# Designing a minibinder against a DUF4178 domain

A tyrosine on an acidic loop is the landmark of this site on a DUF4178 domain-containing protein from Pseudomonadota. The rest of the site spans strands and loops that mix aromatic and charged side chains. The starting binder had 64 residues, arranged in three helices and a short tail.

Target sequence: MKIEISRGLDGLLLGMTEQQLTHALGPPDKVIVTEFENRDLCYYRLQTVFKIEPANDNRLGWVSVYDRTTTLSDLYPWEVPKEHLLATLGATLGEPFEVSDYGEMESYYFPKHVLELQYRLGRLDAINFGVPYGFDDQPLWPSLPH

Starting binder: MDERLKEEVREFFRDFYNGKYDPEFYAEMKKLEKLLREAIKDTADPIEKAELKELKRRLRRLPF

In silico complex, binder last:
């Protein structure tokens, strides 16, 4: 698959409703309703979780990718050194990352683009990305393709 | 107070990512979300307010 930062995954756009997403992908293998009433749509064949968020008008606002073949900025993130990936992303986005050390997990986060790299014990574990927010906290949903 | 609250949220994330799953975990998550909402309302500095909003969004996005 291919991540398009602030836009979507393989043409599945941030801002899709659950019905639009399931129409495109078929039924999820599992749905988890979280403590904050988000609906996590788990697709095992994609190694990906799609989060439908009530706080964002019940639209797709956050995606967690565990699939080790997925590309980001024309790189294979699981196959390149962390420093190379972070440097490429910094140059592409024009944004510095923030580091959070949570012990076994280190988070590298680009807050304006809403992109997170999670490294566990020095290995890339997951890539999370979501809808960016404007100055008035409105989600900046991507434009539809032509 | 905002600095203490941010530290509490960071320690909560640390507990989560290190696999701490006690019965009070979900109650603490809900409490911290409420405290973040109140701090956002009371914070005037736009940079600090944006940091608090981001922490709240990240807390709400945990897979539980």
């Amino acid at each position: 698959m291919k991540i398009e930062i602030s836009r979507g995954l393989d043409g599945l756009l941030l801002g899709m409703t659950e019905q639009q997403l399931t129409h495109a992908l078929g039924p999820p293998d599992k749905v988890i309703v979280t403590e904050f009433e988000n609906r996590d749509l788990c697709y095992y064949r994609l190694q990906t979780v799609f989060k439908i968020e009530p706080a964002n008008d019940n639209r797709l606002g956050w995606v967690s990718v565990y699939d080790r073949t997925t590309t980001l900025s024309d790189l294979y993130p699981w196959e390149v050194p962390k420093e190379h990936l972070l440097a490429t992303l910094g140059a592409t986005l024009g944004e510095p990352f923030e580091v959070s050390d949570y012990g076994e997990m280190e988070s590298y986060y680009f807050p304006k683009h809403v992109l997170e790299l999670q490294y566990r014990l020095g290995r890339l574990d997951a890539i999370n990305f979501g809808v960016p927010y404007g100055f008035d906290d409105q989600p900046l949903w991507p434009s539809l393709p032509h | 107070m905002d600095e203490r609250l941010k530290e509490e949220v960071r320690e909560f994330f640390r507990d989560f990512y290190n696999g701490k799953y006690d019965p009070e975990f979900y109650a603490e998550m809900k409490k911290l979300e409420k405290l973040l909402r109140e701090a956002i309302k009371d914070t005037a500095d736009p940079i600090e307010k944006a940091e608090l909003k981001e922490l709240k969004r990240r807390l709400r996005r945990l897979p539980f």

All structures and binding outcomes here were predicted by a model, and none was measured experimentally. Each variant was compared with the baseline, meaning the best design up to that point.

## 1. E54L

Under E54L, predicted affinity did not move appreciably. In helix 3, the binder's Glu54 had packed on target Tyr109 and hydrogen-bonded to it, whereas leucine only grazed the ring. Binder Arg58 gained a hydrogen bond to target Ser107, which may have offset the loss.

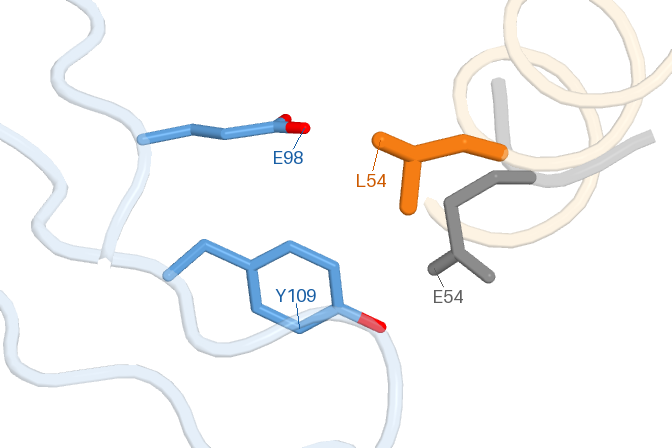
E54L beside target Glu98 and Tyr109, with the old side chain in gray, the new one in orange and target residues in blue. The close-ups each come from a single predicted structure, whose polar contacts are dashed; the discussion ignores those that don't recur across predictions.

## 2. P63S

Computed affinity after P63S was essentially unchanged. Pro63, in the binder's tail, had only brushed target Thr34, Asp40 and Lys51. Serine hydrogen-bonded to the latter two, but the backbone hydrogen bond between binder Phe64 and target Glu35 disappeared. The gains and the loss may have cancelled.

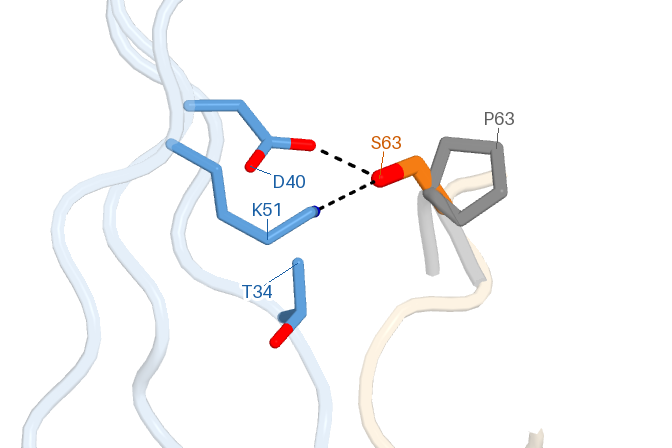
P63S with target Thr34, Asp40 and Lys51.

## 3. Y26L

Y26L left modelled binding level with the baseline. Tyr26 in binder helix 2 had rested on target Glu35, which the shorter leucine scarcely reached. Binder Lys30 also lost its hydrogen bond to the Glu35 backbone and its packing on target Phe36, apparently at little cost.

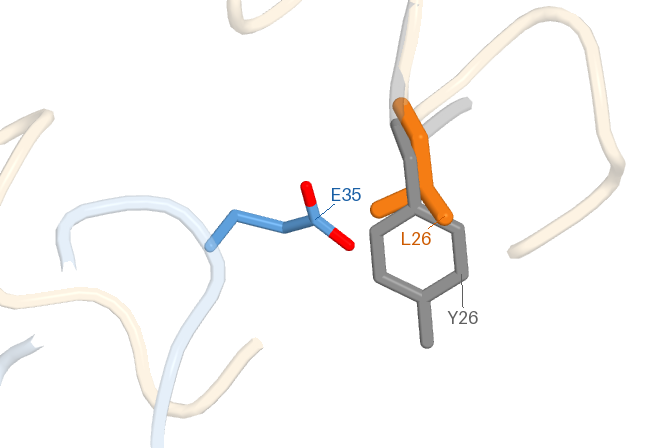
Y26L with target Glu35.

## 4. E33Q

The prediction was that E33Q weakened binding. Glutamine packed on target Phe36 from helix 2 just as glutamate had, and binder Arg60 gained contact with target Ala55. Binder Lys30, however, came away from target Glu35 and Phe36 altogether. The negative charge may have helped organize this part of the helix, since Lys30 lay one turn away. The baseline kept Glu33.

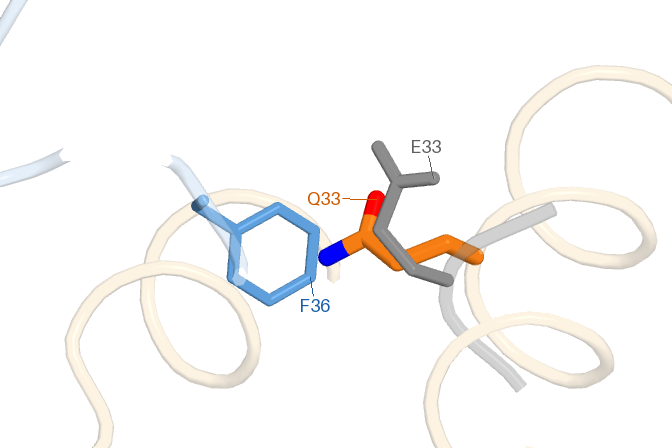
E33Q with target Phe36.

## 5. F13V

The computed outcome of F13V was a loss of binding. Both side chains packed on target Tyr102 from binder helix 1, so the contacts alone did not explain it. Valine offers less surface than an aromatic ring and is less suited to a helix, and either could have contributed. Phe13 was retained.

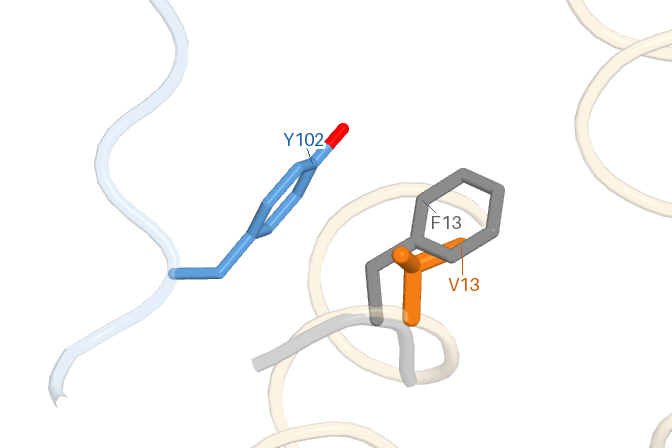
F13V with target Tyr102.

## 6. R61L

Under R61L, expected affinity held steady. From helix 3, binder Arg61 had formed a salt bridge with target Glu53 and hydrogen bonds to target Tyr133 and the Gly61 backbone. Leucine gave these up, but still packed on target Lys51 and Trp62 and kept the main-chain hydrogen bond to Lys51. This suggested that the packing and backbone contact were sufficient.

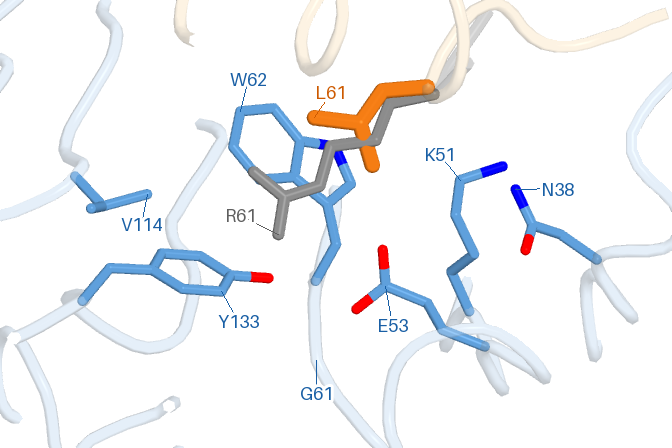
R61L among target Asn38, Lys51, Glu53, Gly61, Trp62, Val114 and Tyr133.

## 7. R14H

Predicted affinity after R14H was about the same. Arg14 in binder helix 1 had lain against target Tyr102 and hydrogen-bonded to the backbone of target Asp101. Histidine preserved only the packing, so the hydrogen bond appeared dispensable.

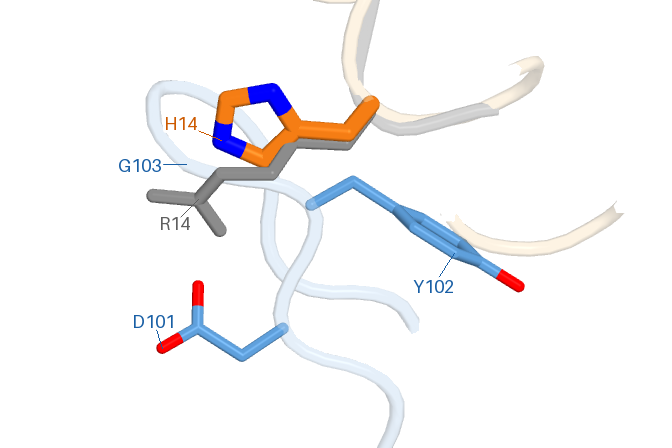
R14H with target Asp101, Tyr102 and Gly103.

## 8. R14M

R14M also left computed binding flat against the baseline. Methionine packed on target Tyr102 without bonding to Asp101. Elsewhere, binder Arg58 gained a hydrogen bond to target Ser107, and binder Lys30 lost its bond to the target's Glu35 backbone. Covering the tyrosine, which all three side chains did, seemed to be enough at position 14.

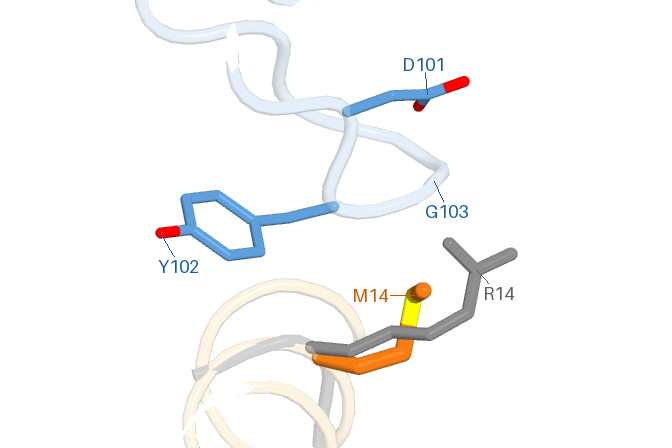
R14M with target Asp101, Tyr102 and Gly103.

## 9. E54R

E54R was predicted to make little difference to binding. Reversing this helix 3 charge traded the contacts with target Tyr109 for a salt bridge with target Glu98, while binder Lys30 again lost its hydrogen bond to the target's Glu35 backbone. With acidic, nonpolar and basic residues performing alike, position 54 looked permissive.

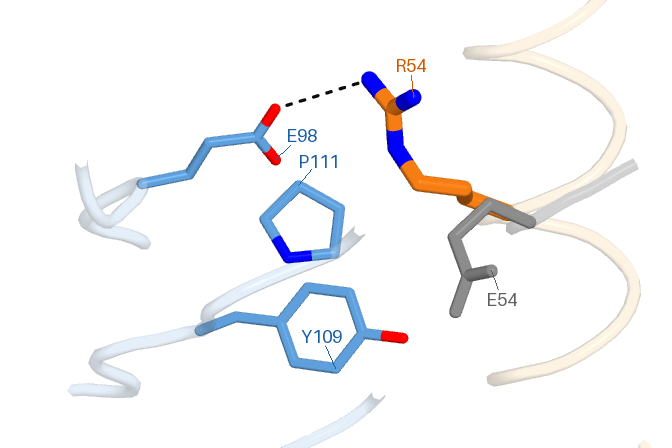
E54R with target Glu98, Tyr109 and Pro111.

## 10. F64I

The modelled outcome of F64I was an improvement in binding, and this variant became the baseline. The binder's last residue made the same backbone-to-backbone hydrogen bond with target Glu35 before and after, so the contacts did not account for the gain. One possibility is that isoleucine, a β-branched residue that favors extended backbones, steadied the tail against the target.

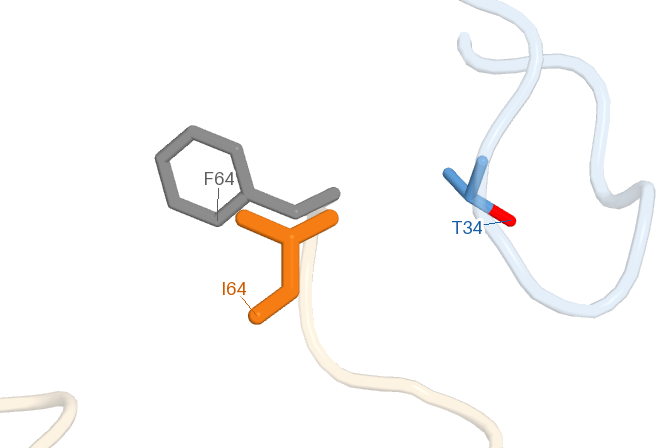
F64I with target Thr34.

## 11. Y17M

Under Y17M, predicted affinity fell. Methionine still packed from helix 1 on target Tyr102 and Met105, but neighboring binder Asn18 lost its hydrogen bond to the backbone of target Glu104. A flexible chain may have supported this target loop less well than a flat, rigid ring. The baseline kept Tyr17.

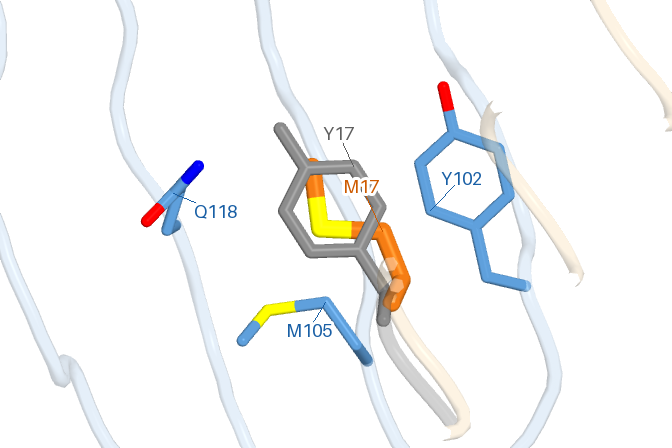
Y17M with target Tyr102, Met105 and Gln118.

## 12. E28L

Expected affinity after E28L showed no real change. Neither glutamate nor leucine at this helix 2 position made lasting contact with the target, which probably explained the indifference.

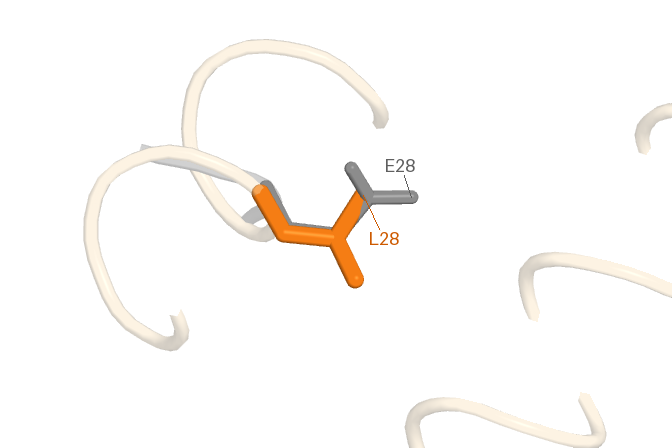
E28L, with no target residue near enough to be drawn.

## 13. R58F

R58F raised predicted binding above the baseline and was carried forward alongside F64I. Arg58 in binder helix 3 had packed on target Tyr109 and formed a salt bridge with target Glu116. Phenylalanine packed on both and also on target Trp62. Burying a ring against this aromatic patch plausibly outweighed the salt bridge, since charged groups pay to shed their water. The gain came despite binder Asn18 losing its hydrogen bond to the target's Tyr102 backbone.

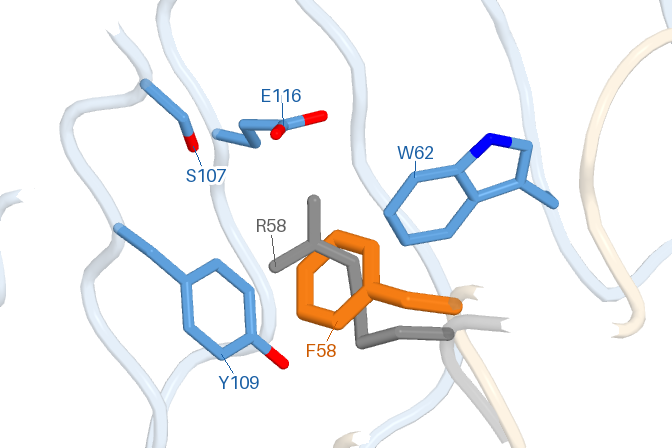
R58F with target Trp62, Ser107, Tyr109 and Glu116.

## 14. E33D

The prediction was that E33D left binding much as it was. Aspartate, though shorter than glutamate, still packed from helix 2 on target Phe36. Set beside E33Q, which was tried on an earlier baseline, this suggested that charge mattered more than length at binder position 33.

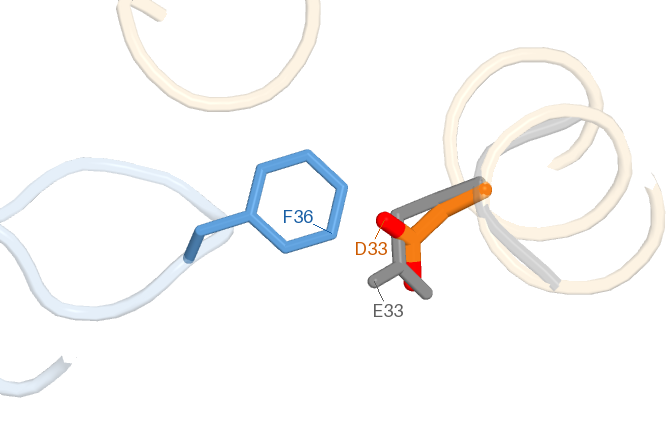
E33D with target Phe36.

## 15. K30F

The computed outcome of K30F was no appreciable change in binding. In this baseline, Lys30 of binder helix 2 packed on target Glu35 and Phe36 and formed a salt bridge with Glu35. Phenylalanine kept the packing without the charge. Unlike at position 58, exchanging a salt bridge for a ring brought no benefit, perhaps because this loop offered less nonpolar surface to bury.

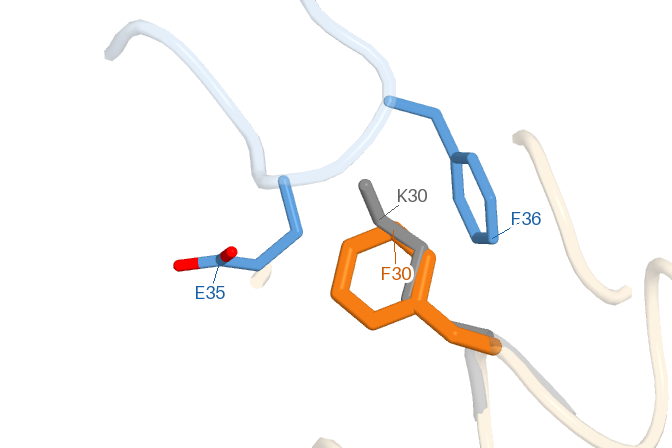
K30F with target Glu35 and Phe36.

## 16. R57H

Under R57H, modelled affinity stayed about level. Histidine retained the packing on target Tyr133 from helix 3, but not arginine's salt bridge with target Asp137. The bridge between binder Lys30 and target Glu35 also vanished. Both pairs may have been too exposed to water to contribute much.

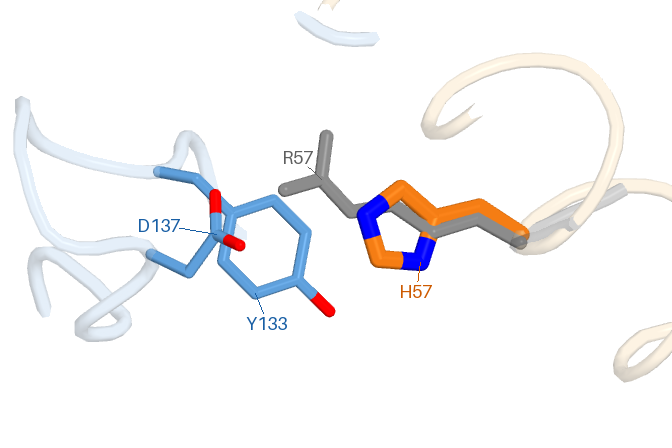
R57H with target Tyr133 and Asp137.

## 17. Y17F

Predicted affinity after Y17F was practically unchanged. Removing the hydroxyl from this helix 1 residue cost a hydrogen bond to target Gln118. The packing on target Tyr102 and Met105 remained, as did the main-chain hydrogen bond to target Arg120. Together with Y17M, this pointed to the aromatic ring as the important feature.

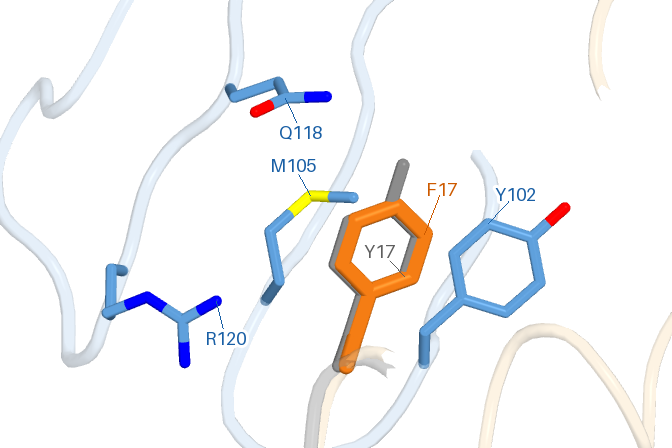
Y17F with target Tyr102, Met105, Gln118 and Arg120.

## 18. F58P

F58P lowered computed binding relative to the baseline, which kept Phe58. Proline made no lasting target contact where the ring had covered target Trp62, Tyr109 and Glu116. Binder Glu54 also came off Tyr109, although binder Asn18 regained its hydrogen bond to the target's Tyr102 backbone. Proline lacks a backbone NH, so it may have distorted helix 3 as well as vacating the patch.

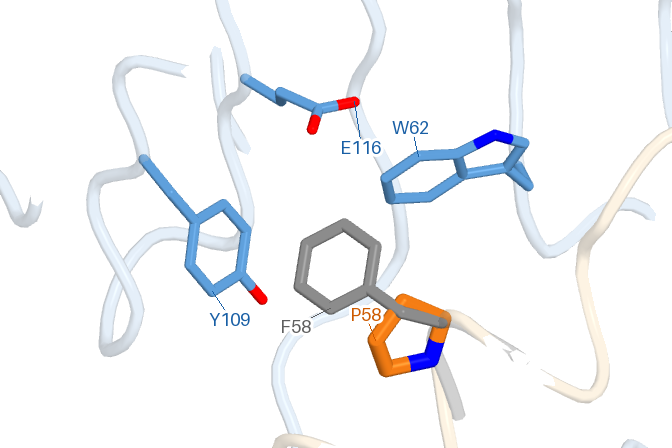
F58P with target Trp62, Tyr109 and Glu116.

## What the target asks of a binder

The best design overall was R58F/F64I. It was predicted to bind far better than the starting design, and its interface was modelled with confidence.

Final binder: MDERLKEEVREFFRDFYNGKYDPEFYAEMKKLEKLLREAIKDTADPIEKAELKELKRFLRRLPI

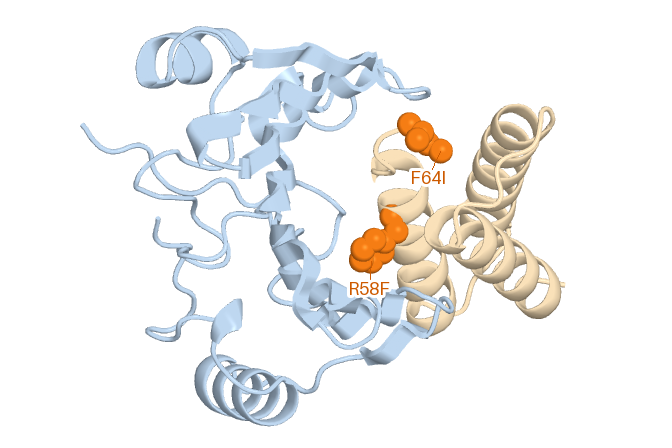
The whole final complex, with the target in pale blue, the binder in pale orange and the side chains that differ from the start as orange spheres.

The predictions favored aromatic packing in two places. One was target Tyr102 and Met105, met by phenylalanine at binder position 13 and tyrosine or phenylalanine at 17. The other was target Trp62 and Tyr109, met by phenylalanine at 58. Near target Glu35 and Phe36, they favored an acidic residue at binder position 33 and isoleucine over phenylalanine at 64.

Binder positions 14, 30, 57 and 61 tolerated substitutions that kept their packing, while 26, 28, 54 and 63 also accepted the changes tried. These were tested singly, so combinations remain uncertain. New side-chain hydrogen bonds or salt bridges brought no predicted gain at 54 or 63. The changes to avoid, on these predictions, were replacing the rings at 13 or 17 with aliphatic side chains, neutralizing position 33, and putting proline at 58.